# Reading substitutions in a minibinder against FliJ

Target, the flagellar export protein FliJ from Chromobacterium: MSVENRLKNLSCLKAIQRVRVEKLEKDLALLNQQRDAYLKNIQSLQHMFDSMRVSGASCALEMNRADYRRQVLEMVKLHQWELSVHEAKMQAGREQLWQSALVQKKWEGAYEKVEKQYCHLQKVKEQKQQDELASQIFLRQPLIC

Starting binder, 63 residues: MKKEEKKKKLKEEAAFYKAPLKQLKKLYKEFKKNGSPQEYLDPLKKMYKKAKRKYKKAKKELE

Co-folded model of the target and the binder:
């Protein structure tokens, strides 16, 4: 009875914590997808910037090229700044996940300990019932004959 | 002489903008595919429109 109630309570706590860990994992996966988007955009902008590096001697085209390169560089700088803010957010999420995973491991350990106690008690109970049944059959045999 | 030099410069200007126009269109598609907010898409669109105007102007002056 008491062991059974403890298993029920630990099972609920384990389930609640598992849902919390799964939510944190899902949130972090989304943040990682957003991080990948920042990186891909930066890479594409940098490739474009590098492709404008070599220029002819034409003065008007050189000024247009410089203005164009400056605008691309400003977009790279904006993405890099926002990526750094995003990475700080991701680090906070990883810390939360680590702390929640420690709590999950704690509840899993507690559940396993009580589960072993329950299984032992059931084996003892079953052996006692088998012994009582055998005793009852033995006492009745002389009457049958 | 001067006419031929002006024509050569206009051809160089038009040719210069062909690659940037293609690149900006490709970047816009990539940013949109990556789920980039409008704040990132609008500068690309503005740069594309400016480059397209300069390209069309150079081609019109050529004939």
């Amino acid at each position: 009875m008491s062991v059974e109630n403890r298993l029920k309570n630990l099972s609920c706590l384990k389930a609640i914590q598992r849902v919390r860990v799964e939510k944190l994992e899902k949130d972090l996966a989304l943040l990682n997808q957003q991080r990948d988007a920042y990186l891909k955009n930066i890479q594409s902008l940098q490739h474009m910037f590098d492709s404008m590096r070599v220029s002819g001697a034409s003065c008007a085209l050189e000024m247009n090229r410089a203005d164009y390169r400056r605008q691309v560089l400003e977009m790279v700088k904006l993405h890099q700044w926002e990526l750094s803010v995003h990475e700080a957010k991701m680090q906070a999420g990883r810390e939360q996940l680590w702390q929640s995973a420690l709590v999950q491991k704690k509840w899993e350990g507690a559940y396993e300990k009580v589960e072993k106690q329950y299984c032992h008690l059931q084996k003892v109970k079953e052996q006692k019932q088998q012994d009582e049944l055998a005793s009852q059959i033995f006492l009745r045999q002389p009457l049958i004959c | 002489m001067k006419k031929e030099e002006k024509k050569k410069k206009l051809k160089e200007e038009a040719a210069f903008y062909k690659a940037p126009l293609k690149q900006l269109k490709k970047l816009y598609k990539e940013f949109k595919k990556n789920g980039s907010p409008q704040e990132y898409l609008d500068p690309l669109k503005k740069m594309y429109k400016k480059a397209k105007r300069k390209y069309k102007k150079a081609k019109k002056e050529l004939e």

The site lies mainly on two helical stretches of the target, A37 to S51 and L61 to E82, with a loop between them. It mixes nonpolar and aromatic side chains (L45, M48, L61, Y68, M75) with polar ones (N41, S44, S51, N64, D67). The binder meets it with two helices joined by a short loop.

All structures and binding outcomes here are predictions, with no affinity measurements behind them. Each candidate is made from, and compared with, the baseline, meaning the best design so far.

## Candidate 1: P20W

Binder P20, in the first helix, only grazes target M48. What happens when a large tryptophan takes its place?

The candidate ranks about level with the baseline and is not kept. W20 lies against target M48, M52 and Y68, but binder Q23 loses its packing with M48. The gain and the loss may offset each other.

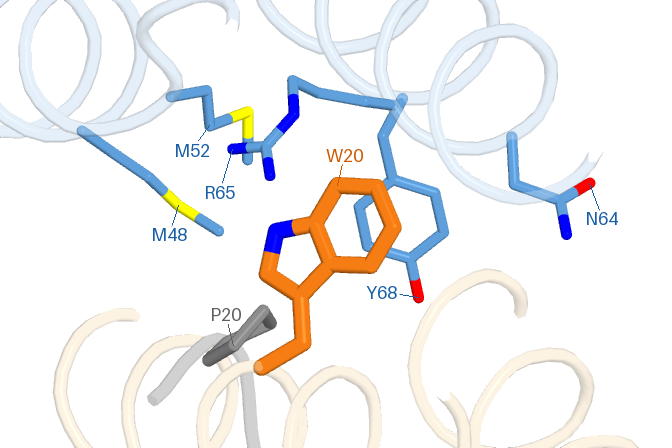
P20W near target M48, M52 and Y68, with the old side chain in gray, the new one in orange and target residues in blue. Throughout, dashed lines are the polar contacts of just the one model drawn; the description keeps to bonds found in a majority of the models.

## Candidate 2: Y17K + Y40L

Binder Y17, in the first helix, hydrogen-bonds to target N64, while binder Y40, in the second, rests against target Y38, L78 and H79. How does the design fare without these tyrosines?

Predicted binding is essentially unchanged, and the baseline stays. K17 only brushes N64, L40 keeps the tyrosine's packing partners, and binder A51 gains contact with target Y68. Leucine seems able to cover the same patch, though the pair could hide opposing effects.

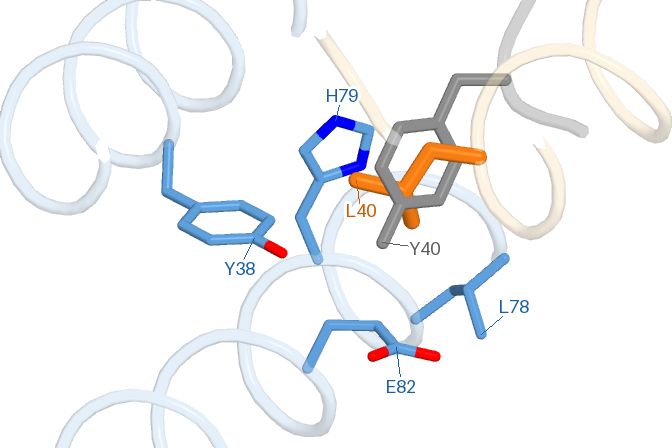
Y40L beside target Y38, L78, H79 and E82.

## Candidate 3: P20V + S36A

Binder P20 has a glancing contact with target M48, and binder S36, in the loop, hydrogen-bonds to target N41. What do valine and alanine bring?

This pair is inferior by the score and is dropped. V20 settles against target Y68, while A36, which lacks a hydroxyl, loses the bond to N41. That loss is a plausible cause, but neither substitution is tested alone.

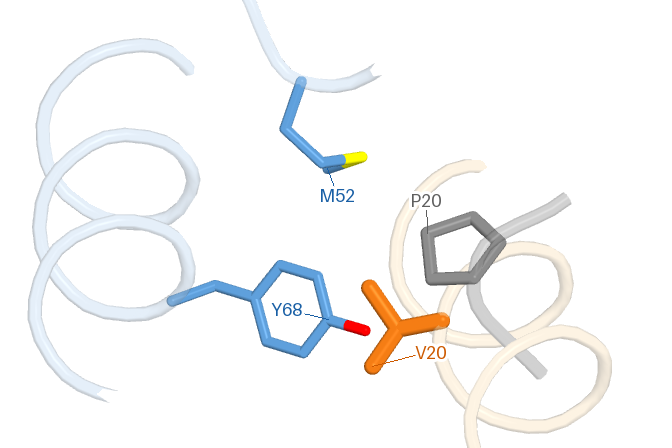
P20V with target M52 and Y68.

## Candidate 4: S36P + K50R

Binder S36 bonds to target N41, and binder K50, in the second helix, forms a salt bridge with target D67. What follows from proline in the loop and arginine at the bridge?

The candidate ranks far worse, and the model cannot place it reliably on the target. Arginine keeps the positive charge, whereas proline removes a hydroxyl and constrains the backbone. S36P is therefore the likelier culprit, on chemical grounds alone.

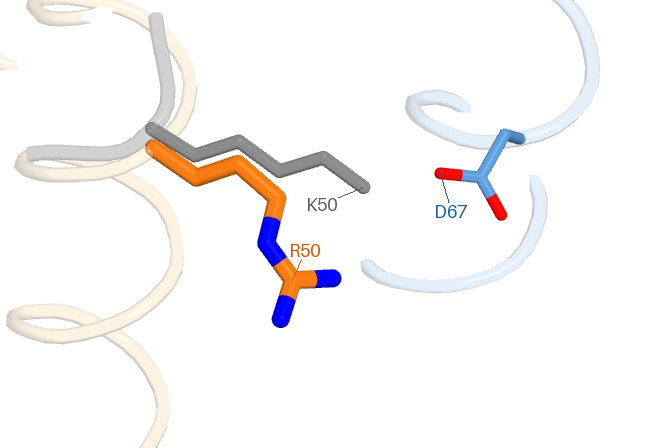
K50R near target D67, with the variant overlaid on the baseline's pose.

## Candidate 5: E30S

Binder E30, in the first helix, hydrogen-bonds to target S44. How does a shorter, uncharged side chain compare?

The predicted effect is negative, so E30 stays. S30 bonds to target N41 instead, and the binder shifts. Binder E13 gains a salt bridge to target R65, and binder P20 and M47 gain packing with target M52 and V72, respectively. However, the binder's F16 loses target L61, its Y17 loses the bond to target N64, and its Q23 loses the bond to target S51. Serine may be too short to support the original arrangement.

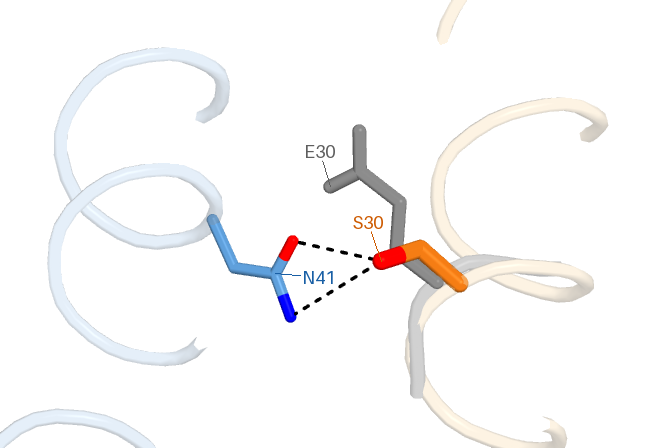
E30S near target N41, with the old binder overlaid on the new pose.

## Candidate 6: M47Y + K54L

In the second helix, binder M47 lies against target Y68 and Q71, and binder K54 hydrogen-bonds to target N64. What do an aromatic ring and a leucine do here?

They are predicted to impair binding severely, leaving no trustworthy model of the complex. Tyrosine may be too bulky and rigid for the methionine's space, and leucine cannot make lysine's side-chain bond. Either or both could be responsible.

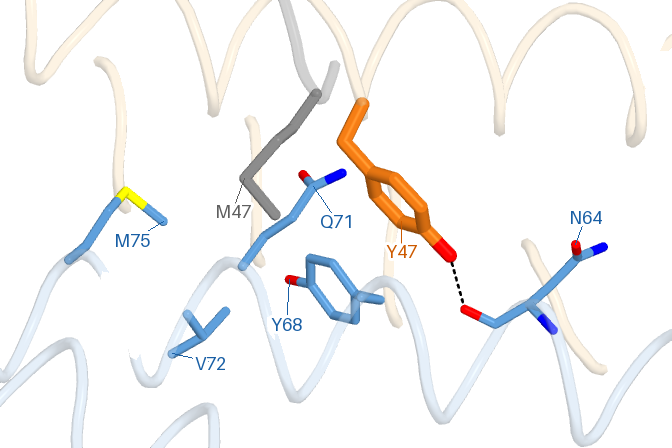
M47Y among target N64, Y68, Q71, V72 and M75.

## Candidate 7: E12I

Binder E12, in the first helix, makes only slight contact with target L61. How does isoleucine fare beside this nonpolar neighbor?

It ranks worse and is not kept. I12 makes the same marginal contact, so the added hydrophobicity buys no real packing. The contacts do not explain the decline.

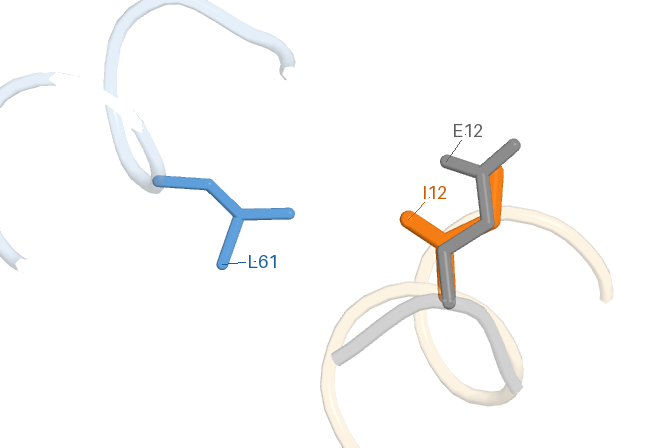
E12I next to target L61.

## Candidate 8: Q23L

Binder Q23, in the first helix, sits against target M48 and hydrogen-bonds to target S51. What is the effect of leucine?

The substitution is predicted to impair binding, and Q23 remains. L23 retains the M48 contact but cannot bond to S51. Glutamine probably suits this spot because its carbon chain serves the methionine while its amide serves the serine.

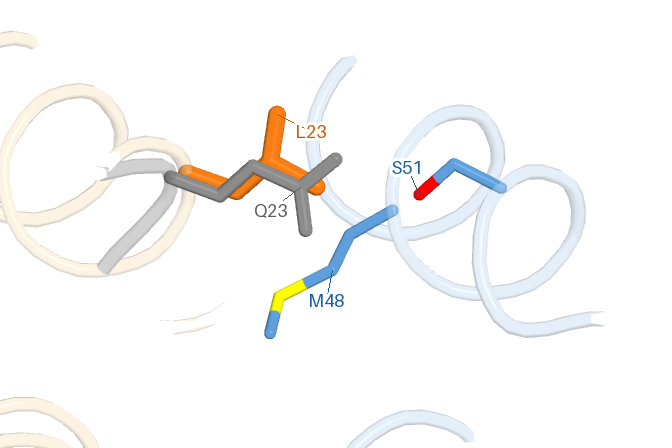
Q23L with target M48 and S51.

## Candidate 9: M47I

Binder M47 contacts target Y68 and Q71. How does isoleucine, a nonpolar residue of similar size, compare?

It is far inferior by the score, and its placement on the target is uncertain. Isoleucine branches next to the backbone, while methionine is long and flexible. Together with candidate 6, this suggests that the position needs a slender, adaptable side chain.

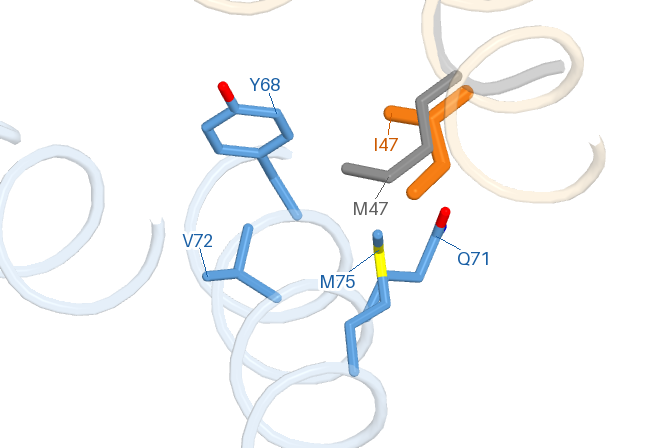
M47I near target Y68, Q71, V72 and M75.

## Candidate 10: K54Q

Binder K54 hydrogen-bonds to target N64. What happens when a neutral amide replaces its charge?

K54Q is predicted to improve binding and becomes the baseline. Q54 bonds to target Y68 instead, and binder Y17 gains packing with target L61. The shorter side chain, able to donate or accept a hydrogen bond, may simply be a better match for the tyrosine's hydroxyl.

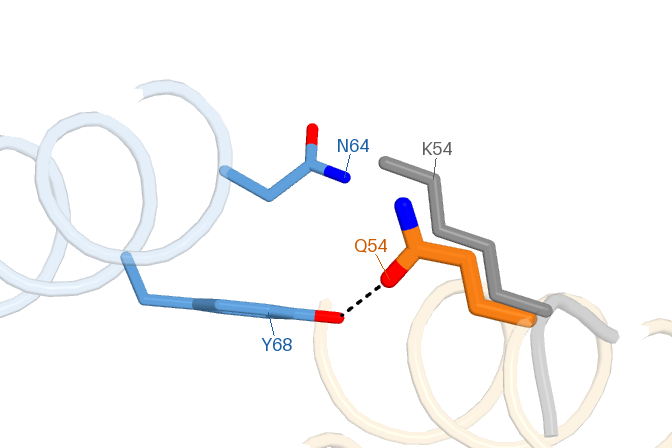
K54Q with target N64 and Y68.

## Candidate 11: K9Q + K50R

Binder K9, in the first helix, has no lasting contact with the target, while binder K50 pairs with target D67. How do glutamine and arginine fare on the K54Q baseline?

The pair ranks worse and is set aside. Yet Q9 bonds to target S58, R50 keeps the salt bridge, and both R50 and binder Y17 gain packing with target Y68. These added contacts leave the result unexplained.

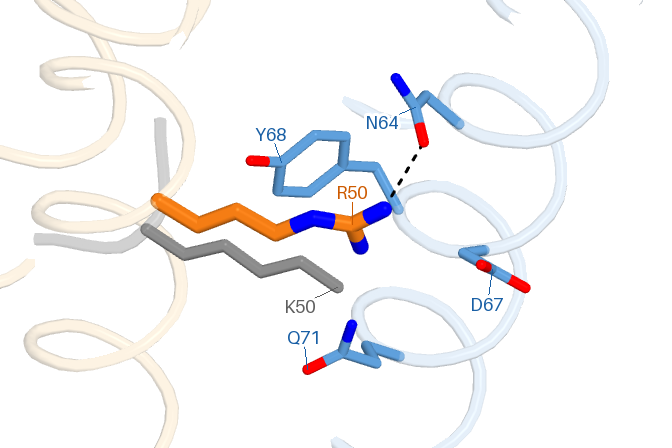
K50R among target N64, D67, Y68 and Q71.

## Candidate 12: E30T + P43W

Binder E30 bonds to target S44, and binder P43, in the second helix, lightly touches target M75. What comes of threonine and tryptophan?

The predicted effect is strongly negative, so neither is kept. W43 reaches target L45, Q71, V72 and M75, but T30 only skims target N41 and S44, and binder Y40 loses target Y38. Threonine may be too short, as serine seems to be, and tryptophan may crowd the interface. Their shares cannot be separated.

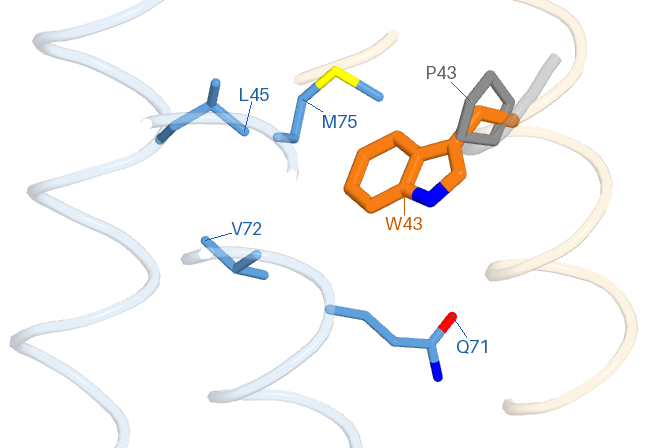
P43W among target L45, Q71, V72 and M75.

## Candidate 13: Y17M + L27F

Binder Y17 contacts target L61 and bonds to target N64. Further along the same helix, binder L27 nestles against target S44, L45 and M48. How do methionine and phenylalanine compare?

The candidate ranks far worse, with no dependable bound arrangement. Since candidate 2 gives up Y17 without a net cost, suspicion falls on the larger ring at position 27, though this pairing cannot prove it.

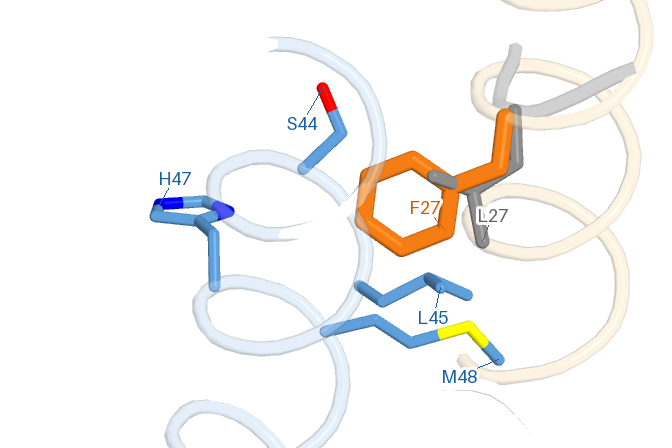
L27F near target S44, L45, H47 and M48, with the variant overlaid on the baseline's pose.

## Candidate 14: P20V + E30Q

Binder P20 now grazes target M48, M52 and Y68, and binder E30 bonds to target S44. What results from valine and glutamine together?

This candidate is superior by the score and becomes the baseline, retaining K54Q. V20 rests against target Y68. Q30 keeps the S44 bond, adds bonds to target N41 and the backbone of target K40, and lies along K40. Binder E13 also gains a bond to target S58, and binder F16 reaches target M52 and Y68.

Glutamine keeps glutamate's length while adding a hydrogen-bond donor, which probably suits this polar patch. Neither substitution is isolated, so the credit belongs to the pair.

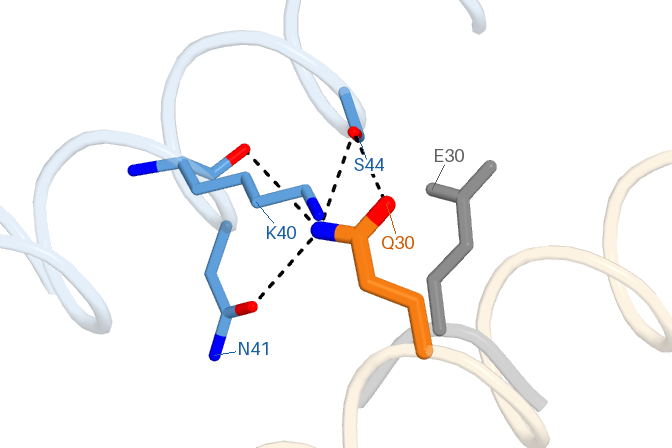
E30Q with target K40, N41 and S44.

## Candidate 15: K50R

Binder K50 still forms its salt bridge with target D67. What does arginine do on its own?

The predicted effect is neutral, and K50 stays. R50 preserves the bridge, bonds to target N64 and contacts target Y68. Either basic residue appears adequate here, which adds to the suspicion of S36P in candidate 4, although that baseline differs.

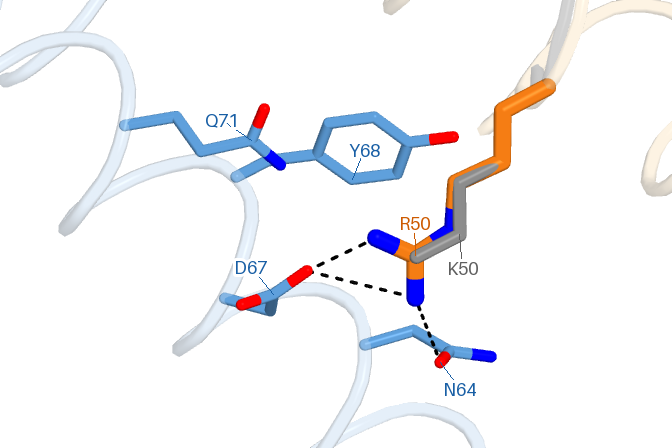
K50R beside target N64, D67, Y68 and Q71.

## Candidate 16: K9Q + K50R

Binder K9 still lacks a stable target contact, and binder K50 pairs with target D67. How does this pair behave with V20 and Q30 present?

It ranks about even with the baseline and is not adopted. Q9 only brushes target S58, while R50 bonds to target N64 and keeps the bridge. The contrast with candidate 11 suggests that the pair's effect depends on its background, though it helps in neither.

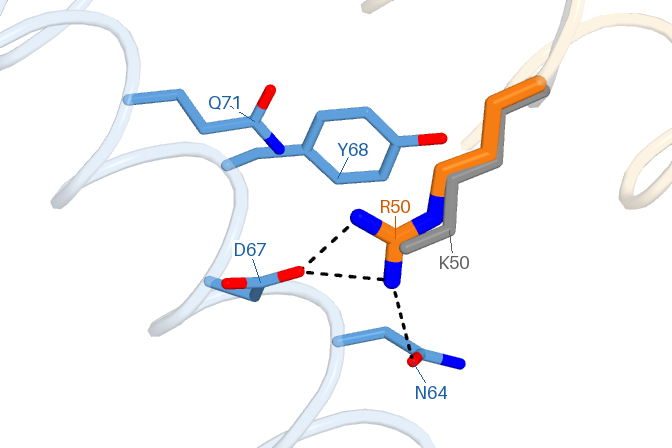
K50R shown with target N64, D67, Y68 and Q71.

## What FliJ asks of a binder

The best design is candidate 14, which carries P20V + E30Q + K54Q and ranks far better than the start, with a confidently predicted interface.

Its sequence: MKKEEKKKKLKEEAAFYKAVLKQLKKLYKQFKKNGSPQEYLDPLKKMYKKAKRQYKKAKKELE

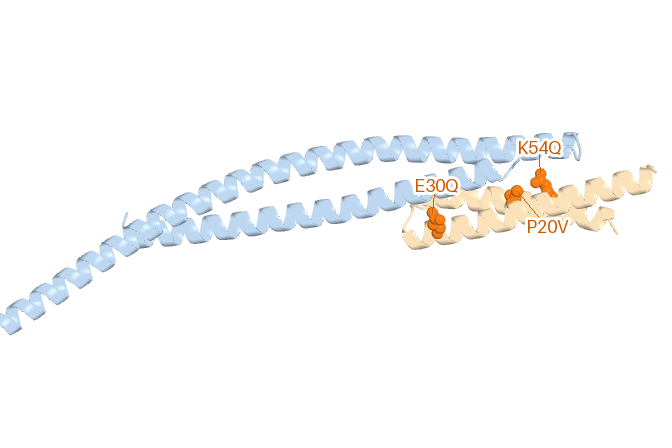
The final complex, with the target in pale blue, the binder in pale orange and the side chains changed from the start as orange spheres.

The predictions favor close packing around target Y68, supplied by binder F16, Y17, V20, M47 and Q54, with flexible methionine preferred at position 47. Binder L24, L27, F31, Y40 and L44 extend the packing across target M48, S44, L45, H79 and M75. Of these, position 40 appears to accept leucine.

At polar spots, the predictions favor side chains with the reach to make hydrogen bonds. Binder glutamines serve at position 23 for target S51, at 30 for target K40, N41 and S44, and at 54 for target Y68. Binder S36 bonds to target N41, and lysine or arginine at binder position 50 meets target D67.

They disfavor isoleucine at binder positions 12 and 47, leucine at 23 and serine at 30. Replacing binder S36, shortening position 30 to threonine, placing leucine at 54, or adding rings at 27, 43 or 47 also looks risky, though that evidence comes only from paired substitutions. Extra contacts alone do not ensure better predicted binding.